# Substitutions in a minibinder against a bacterial ChrR cupin-like protein

The target is a bacterial ChrR Cupin-like domain-containing protein.

Target sequence: MNLRNNSDLQWIHFTDDKGRFDYPINYSGAVLSVQDDGHIDLLYRWEPDSYCHFHRHVCHTTSTVLQGELHVTDVDADGQTGEKRVRMAGDYAAKDPGDVHMEHGGPDGAVVLFHLYAPDGKLADFLGPDGEVLTTITLEDMTTGRIAQQAA

Starting minibinder sequence: MSEETKRKKEELLKKSDEFLEEVKDKFSLEDQEDNKGEIVALIEKNPDITEDVVKQFMAILRMIRFFADKR

Backbone model:
């Protein structure tokens, strides 16, 4: 199935319009499912060789790479970059609240399926280059599309 | 791979086949193959079938259902 360009999805596009980072931020997210008890399914796509925002998870998150490759760099509490790894199709990960990392798509980008447990509707903190919280991304932001304009 | 893990993988693959059969008339043959491939990739690449793997398995089935319902 062509997940990357599927018109049944409402894609919310993220960029770095203010130029806060010295690498390209270019990725999109779409809501697939929202359950009354706080379970949420999201589909994310990365453009080729492009990054997501530097971020911290604030809910329990599991994910599976469906297409392409996702390159991951963990960041510790002192801001030091840690292990780098590549996640291929079929690879899953689980993250607890507090984990900080940055990710980028491989040469053909990436499509990744996320499952979140966020009964309070808070998904992640977007961080600036110095680790300051720029905004907290919510389920409402993902459903309205206002996040792409505010987080830039 | 343990015999328990082998049985869990076979159980999930059987459940996925039953589900994919239920929704197959909503998808082209190519999309049916892709749907199966996504499930098989998750199940076969992981050394164990943990609770997190089961959560992702179920999330893939919900995603396929989402697209089936649009058609």
């Amino acid at each position: 199935m062509n997940l990357r360009n599927n018109s049944d999805l409402q894609w919310i596009h993220f960029t770095d319009d203010k130029g806060r980072f010295d690498y390209p931020i270019n990725y999109s997210g779409a809501v697939l499912s929202v359950q009354d008890d706080g379970h949420i399914d999201l589909l994310y796509r990365w453009e080729p060789d492009s990054y997501c925002h530097f971020h911290r998870h604030v809910c329990h998150t599991t994910s599976t790479v469906l297409q392409g490759e996702l390159h991951v760099t963990d960041v510790d509490a002192d801001g030091q970059t840690g292990e780098k790894r590549v996640r291929m199709a079929g690879d899953y990960a689980a993250k607890d609240p507090g984990d900080v990392h940055m990710e980028h798509g491989g040469p053909d980008g990436a499509v990744v399926l996320f499952h979140l447990y966020a009964p309070d509707g808070k998904l992640a903190d977007f961080l600036g280059p110095d680790g300051e919280v720029l905004t907290t991304i919510t389920l409402e932001d993902m459903t309205t599309g206002r996040i792409a304009q505010q987080a830039a | 791979m343990s015999e328990e893990t082998k049985r869990k993988k076979e159980e999930l693959l059987k459940k996925s086949d039953e589900f994919l059969e239920e929704v197959k008339d909503k998808f082209s043959l190519e999309d049916q193959e892709d749907n199966k491939g996504e499930i098989v990739a998750l199940i076969e690449k992981n050394p164990d079938i943990t609770e997190d793997v089961v959560k992702q398995f179920m999330a893939i089935l919900r995603m396929i259902r989402f697209f089936a319902d649009k058609r």

All structures and binding changes described here are computed predictions, not laboratory measurements.

## Helices 2 and 3 and their connecting loop

The first variant, Glu38→Asn + Ala41→Val + Phe67→Tyr, scores far below the starting design. Originally, binder Phe67 in helix 3 rests against target Met1, Leu3, Asn6, Asp8 and Leu9, while Glu38 and Ala41 in helix 2 only graze the target. The variant cannot be placed reliably. An added hydroxyl may suit this partly nonpolar patch poorly, but no single substitution can be blamed.

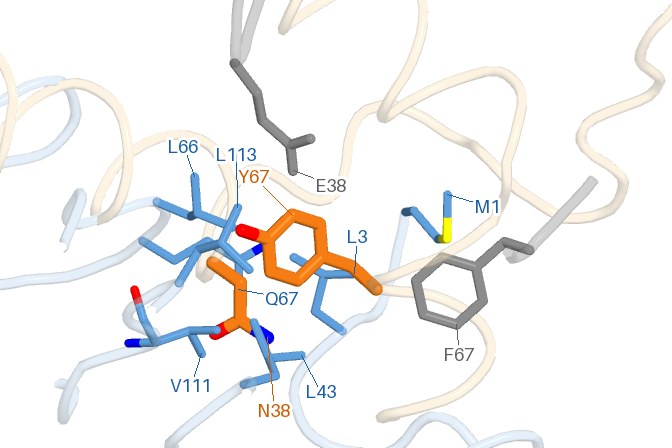
Phe67→Tyr and Glu38→Asn are overlaid on the earlier pose near target Met1, Leu3, Leu66 and Gln67, with old side chains gray, new ones orange and target residues blue. The close-ups each come from a single predicted structure, whose polar contacts are dashed; the description keeps to bonds found in a majority of the models.

With Ala59→His in helix 3, predicted affinity falls sharply. The alanine methyl group lies against Leu113 on a target strand, and the variant has no dependable binding geometry. A larger, polar ring is probably hard to accommodate so close to the strand.

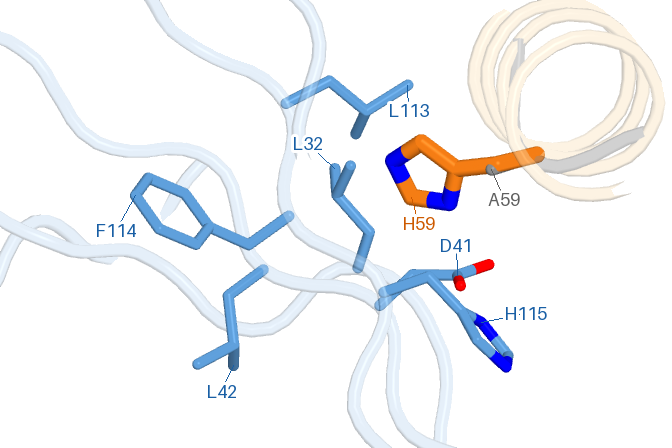
Ala59→His is overlaid on the earlier pose near target Asp41, Leu113 and His115.

Asn35→Phe in helix 2 brings a large predicted loss. The asparagine only brushes target Met1, and the variant's placement is uncertain. So faint a contact does not explain the result in this sequence background.

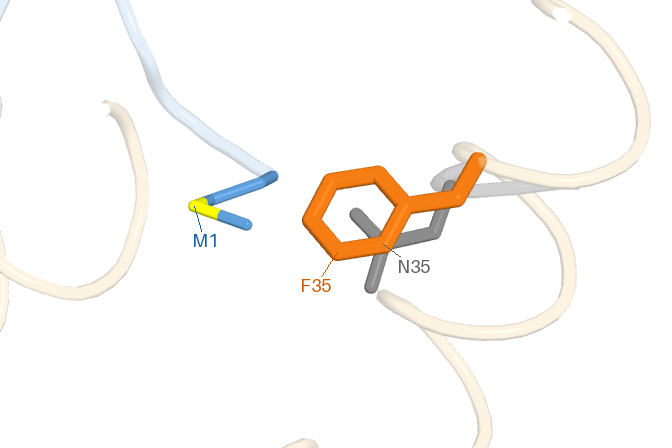
Asn35→Phe is overlaid on the earlier pose beside target Met1.

Glu51→Pro leaves predicted affinity about the same and is not kept. Neither residue makes a lasting contact with the target. Proline often disrupts helices, but it is probably tolerated here because the position begins helix 3, where a backbone NH is not needed for helical hydrogen bonding.

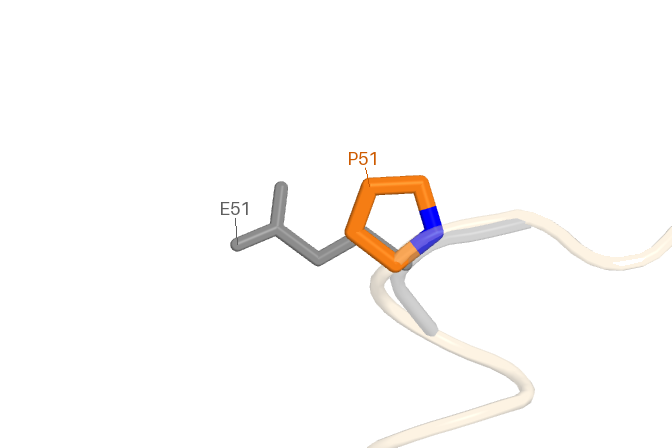
Glu51→Pro is shown with no target residue close enough to draw.

Thr50→Phe, in the loop before helix 3, is predicted to diminish binding greatly. The threonine hydrogen-bonds to target Tyr92, and no convincing complex emerges after its replacement. Phenylalanine has no hydroxyl to offer, and it may also unsettle the loop, since threonine often caps the start of a helix.

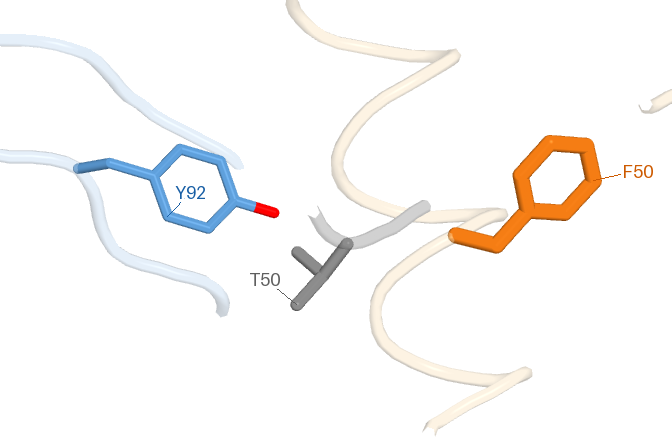
Thr50→Phe is shown beside target Tyr92.

In the same loop, Asn46→Asp scores about level with the starting design, which remains the best design so far. Aspartate keeps the asparagine's contact with target Tyr92 and adds a hydrogen bond to it. Meanwhile, binder Gln56 loses its hydrogen bonds to the backbone of target Thr62 and Thr64, so the changes may cancel.

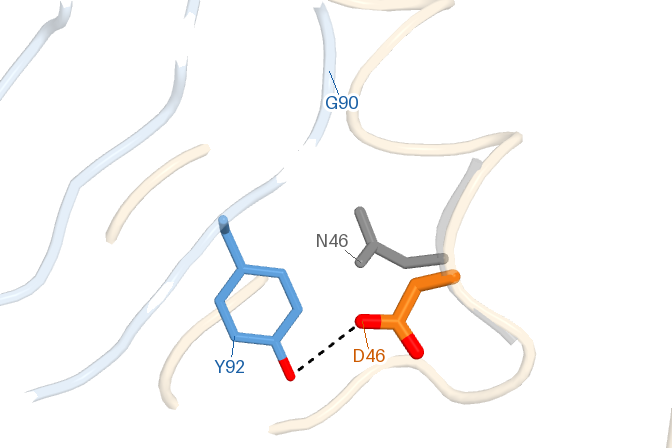
Asn46→Asp appears with target Gly90 and Tyr92.

Predicted affinity falls steeply with Met63→Ile in helix 3. The methionine nestles against target Leu32 and Leu66, whereas the variant finds no well-defined position on the target. Both residues are hydrophobic, so shape is the likely issue: isoleucine is shorter, branches near the backbone and lacks methionine's flexible reach.

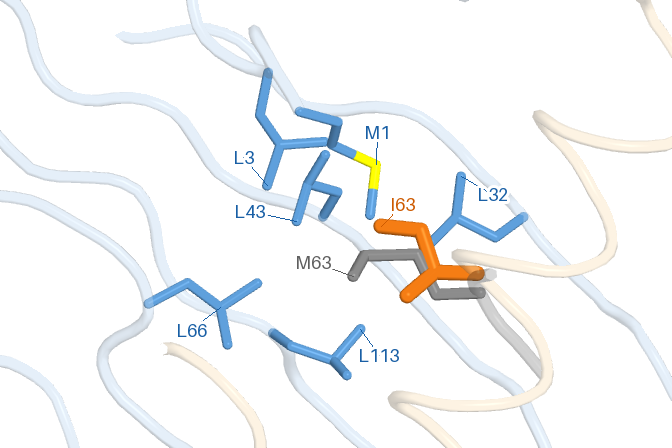
Met63→Ile is shown among target Leu32, Leu43, Leu66 and Leu113.

## The target's N-terminal segment and nearby strands

Glu38→Tyr + Ile43→Val + Lys55→Ala is predicted to boost binding and becomes the best design so far. Where binder Glu38 merely skims target Leu3 and Gln67, tyrosine packs against target Leu3 and Leu66 and hydrogen-bonds to Gln67 and the Met1 backbone. Binder position 43 in helix 2 has no persistent target contact before or after, and Ala55 in helix 3 gives up the lysine's marginal contacts with target His60 and Thr62. The tyrosine is a plausible contributor, but this variant does not isolate it. All three substitutions are carried forward.

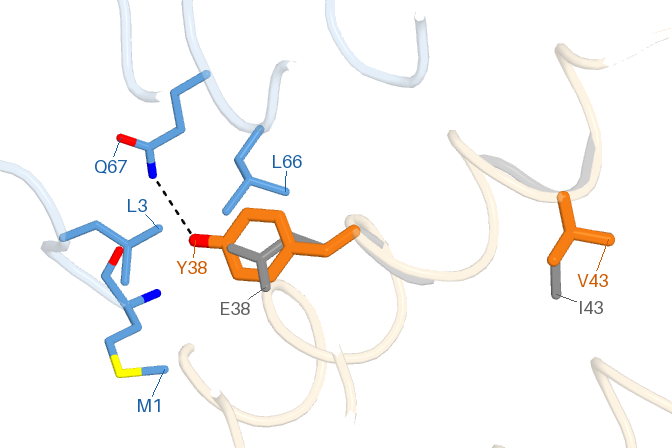
Glu38→Tyr and Ile43→Val are shown with target Met1, Leu3, Leu66 and Gln67.

Lys70→Arg, at the end of helix 3, gives neither a clear predicted gain nor a loss, and lysine stays. Both side chains lie against target Asp8. Each is long and positively charged, which may make them interchangeable beside this acidic residue.

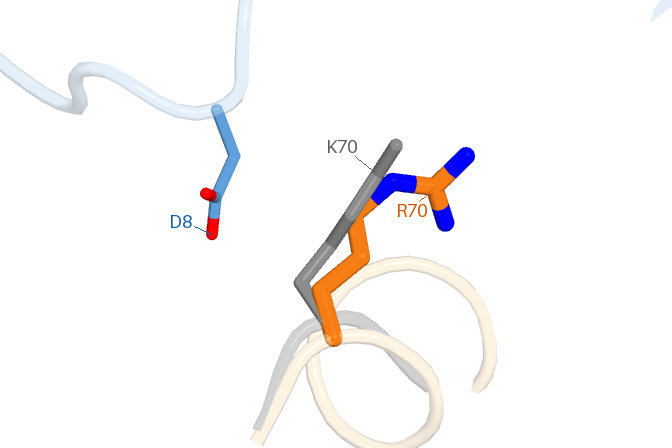
Lys70→Arg appears beside target Asp8.

With Leu42→Phe in helix 2, predicted affinity rises, and the substitution is carried forward. Leucine contacts target Thr64, while phenylalanine reaches both Thr64 and Tyr92, suggesting that the broader ring covers this surface better. Neighboring contacts also shift. Binder Gln56 now touches target Tyr92, which binder Asp52 leaves, and it trades hydrogen bonds to the target backbone at Thr62 and Thr64 for one at Leu113.

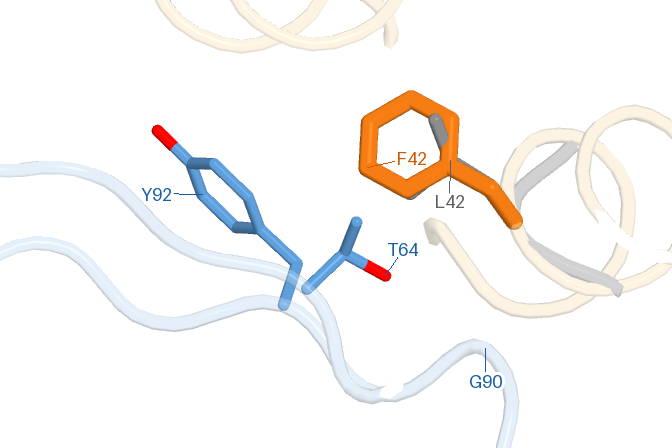
Leu42→Phe is shown with target Thr64, Gly90 and Tyr92.

## Polar groups along the target's strands

Gln56→Glu in helix 3 scores far below the best design so far. Glutamine sits against target Thr62, Ser63, Thr64 and Tyr92, hydrogen-bonding to Thr62 and to the backbone of Ser63 and Leu113. With glutamate, the binder docks differently and this position holds no stable contact. Although similar in shape, glutamate cannot donate hydrogen bonds as the amide does, and its charge is probably costly to bury.

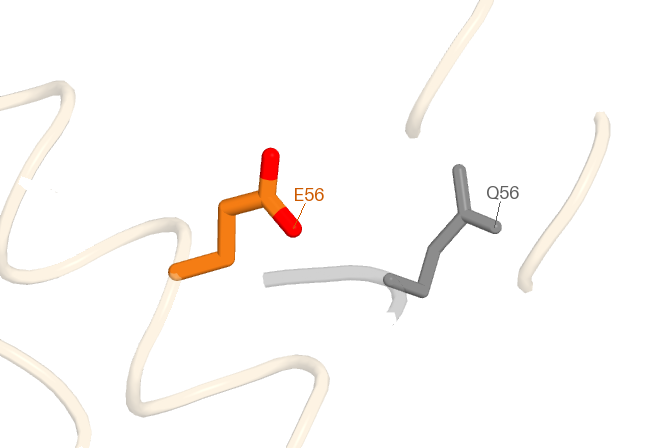
Gln56→Glu is shown with the old binder overlaid on the new pose and no target residue close enough to draw.

Tyr38→Ile in helix 2 produces a large predicted loss. Tyrosine combines packing against target Leu3 and Leu66 with hydrogen bonds to Gln67 and the Met1 backbone, and without it the model settles on no trustworthy arrangement. Isoleucine lacks both the reach and the hydroxyl, so hydrophobicity alone appears insufficient here.

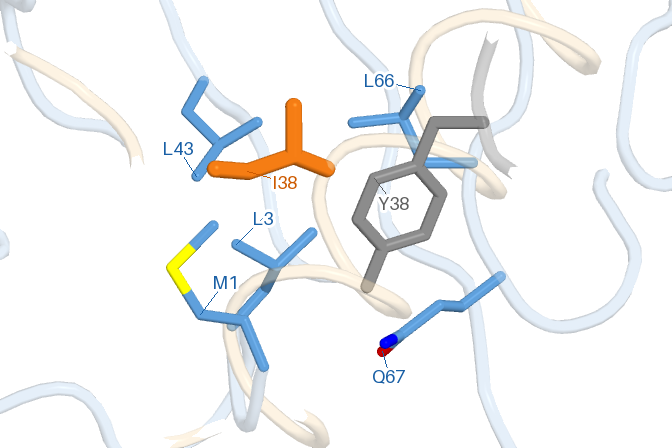
Tyr38→Ile is overlaid on the earlier pose near target Met1, Leu3, Leu66 and Gln67.

Predicted affinity is essentially unchanged by Asn35→Ser + Lys45→Trp + Ile60→Leu, and none is kept. Serine, like asparagine, scarcely reaches target Met1. At the end of helix 2, tryptophan replaces the lysine's salt bridge to target Asp91 and hydrogen bond to the Ala89 backbone with packing across Gly90, Asp91 and Tyr92. In helix 3, Leu60 keeps contact with target Leu113 but not Thr64. Target Met1 also loses its contact with binder Phe27 and its hydrogen bond with binder Tyr38. The new packing may offset these losses, though the effects cannot be separated.

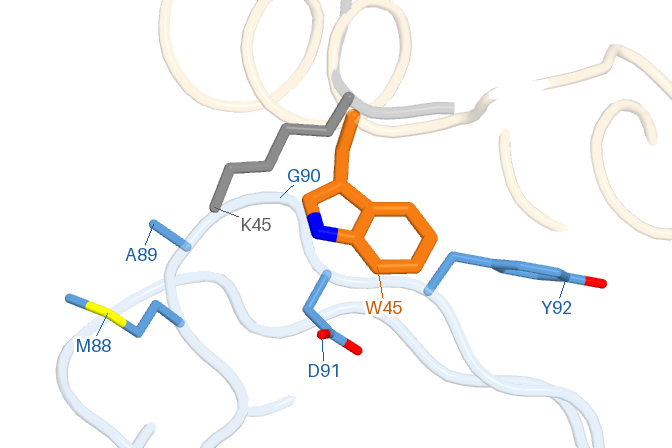
Lys45→Trp is shown along target residues Met88 to Tyr92.

Asp52→Val, early in helix 3, is predicted to diminish binding severely. Aspartate hydrogen-bonds to target His60, whereas valine makes only a glancing contact with target Tyr92. Losing that polar partnership is a likely cause, and valine's modest helix-forming tendency may add to it.

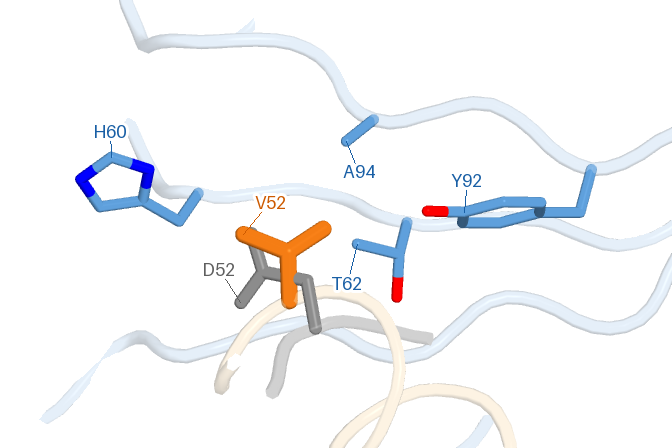
Asp52→Val appears with target His60, Thr62, Tyr92 and Ala94.

With Lys45→Asp in helix 2, predicted affinity falls a long way. Lysine lies over target Gly90, pairs with Asp91 and hydrogen-bonds to the Ala89 backbone, while the variant yields no reliable complex. The tryptophan-containing variant suggests that positive charge is not indispensable. Aspartate, however, offers little compensating surface and probably repels target Asp91.

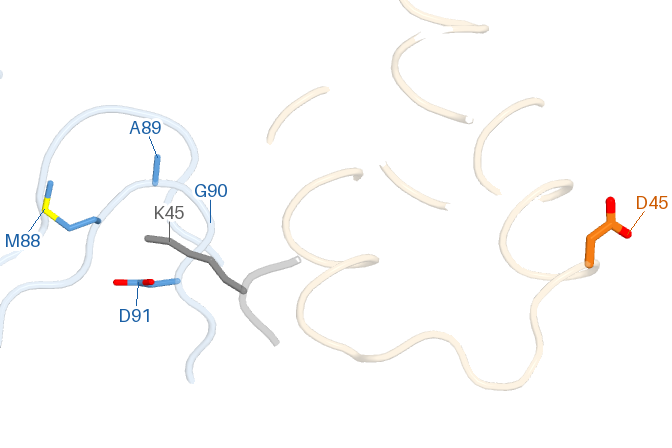
Lys45→Asp is overlaid on the earlier pose near target Ala89, Gly90 and Asp91.

## Target Met1 and the face of the strands

Asn35→Phe, now made in the best design so far, gives a predicted gain and is carried forward. The ring packs against target Met1, which asparagine hardly reaches. Binder Phe66 also picks up contact with target Asp8, while binder Tyr38 loses its hydrogen bond to the Met1 backbone. The same substitution causes a large predicted loss in the starting design, so its effect depends on context. Perhaps Tyr38 and Phe42 now hold helix 2 where the added ring can be useful.

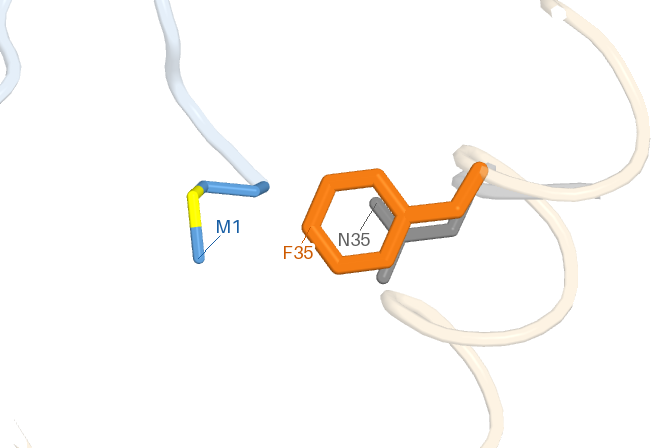
Asn35→Phe is shown beside target Met1.

Ala59→His, repeated in this background, scores below the best design so far. Both residues touch target His115. Binder Met63 gains contacts with target Leu43 and Leu113, but binder Asp52 parts from target His60 and Thr62, and binder Val53 from target Tyr92. The bulkier side chain may lever the start of helix 3 away from the target.

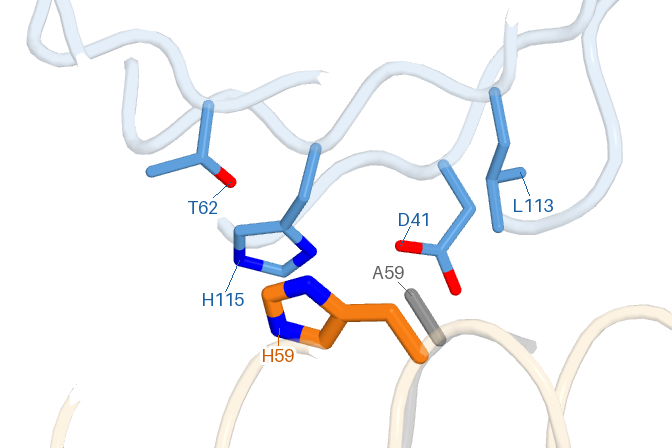
Ala59→His appears with target Asp41, Thr62, Leu113 and His115.

Phe42→Tyr in helix 2 scores on a par with the best design so far, so phenylalanine stays. Either ring rests on target Thr64 and Tyr92. Binder Ile60 gains contact with that threonine as binder Gln56 loses a hydrogen bond to it. The ring seems to be the useful feature, with the hydroxyl adding little.

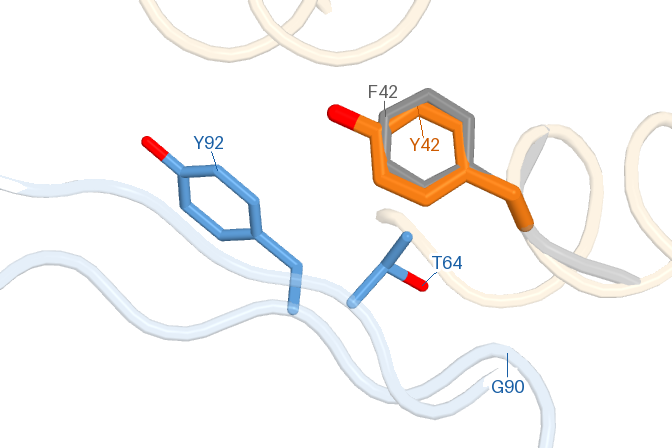
Phe42→Tyr is shown with target Thr64, Gly90 and Tyr92.

Tyr38→Ile + Gln56→Tyr + Arg71→Tyr brings a predicted loss. Binder Ile38 retains contact with target Leu66 but gives up Leu3 and Gln67. Binder Tyr56 covers the glutamine's patch and extends to target Leu113 and His115, hydrogen-bonding to the backbone of Thr64 and Leu113, and binder Met63 also reaches Leu113. At the binder's C-terminus, Tyr71 only grazes target Met1 and forfeits the arginine's salt bridge to target Asp8. Binder Phe66 and Phe67 also leave Asp8, and binder Asp52 leaves target Thr62. These losses may outweigh the broader packing, but each substitution's share is unresolved.

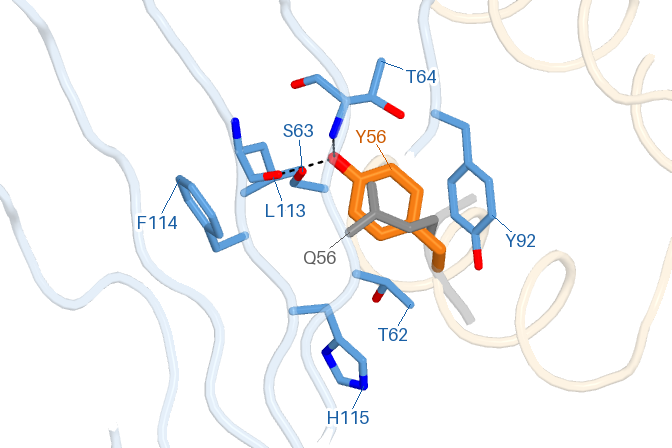
Gln56→Tyr is shown among target Thr62, Ser63, Thr64, Tyr92, Leu113 and His115.

## The interface as a whole

The best design overall carries Asn35→Phe + Glu38→Tyr + Leu42→Phe + Ile43→Val + Lys55→Ala. It scores far above the starting design, and its interface is predicted with confidence.

Final sequence: MSEETKRKKEELLKKSDEFLEEVKDKFSLEDQEDFKGYIVAFVEKNPDITEDVVAQFMAILRMIRFFADKR

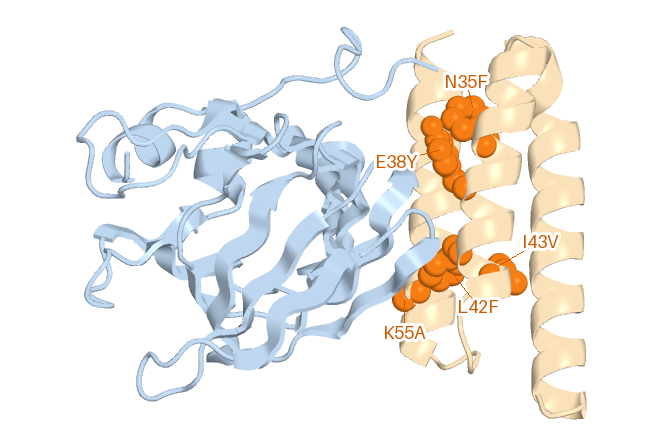
The whole final complex is shown with the target pale blue, the binder pale orange and side chains that differ from the start as orange spheres.

The predictions favor aromatic residues along binder helix 2. Tyrosine at 38 suits the mixed surface of target Leu3, Leu66 and Gln67, and phenylalanine or tyrosine at 42 spans target Thr64 and Tyr92. Phenylalanine at 35 covers target Met1, but is favored only in the background containing the other retained substitutions.

On binder helix 3, they favor a small residue at 59, flexible methionine at 63 against target Leu32 and Leu66, and hydrogen bonding from Asp52 to target His60 and from Gln56 to the target strand at Thr62 to Thr64. The best design also keeps loop residue Thr50, Phe66 and Phe67 against the target's N-terminal segment, and salt bridges from Lys45, Arg62 and Arg71 to target Asp91, Asp41 and Asp8, respectively. Binder positions 62, 66, 67 and 71 are not varied individually, so their roles are inferred from contacts.

Within the binder, the predictions argue against negative charge at 45 or 56, a bulky ring at 50 or 59, and short, branched hydrophobic side chains at 38, 52 or 63.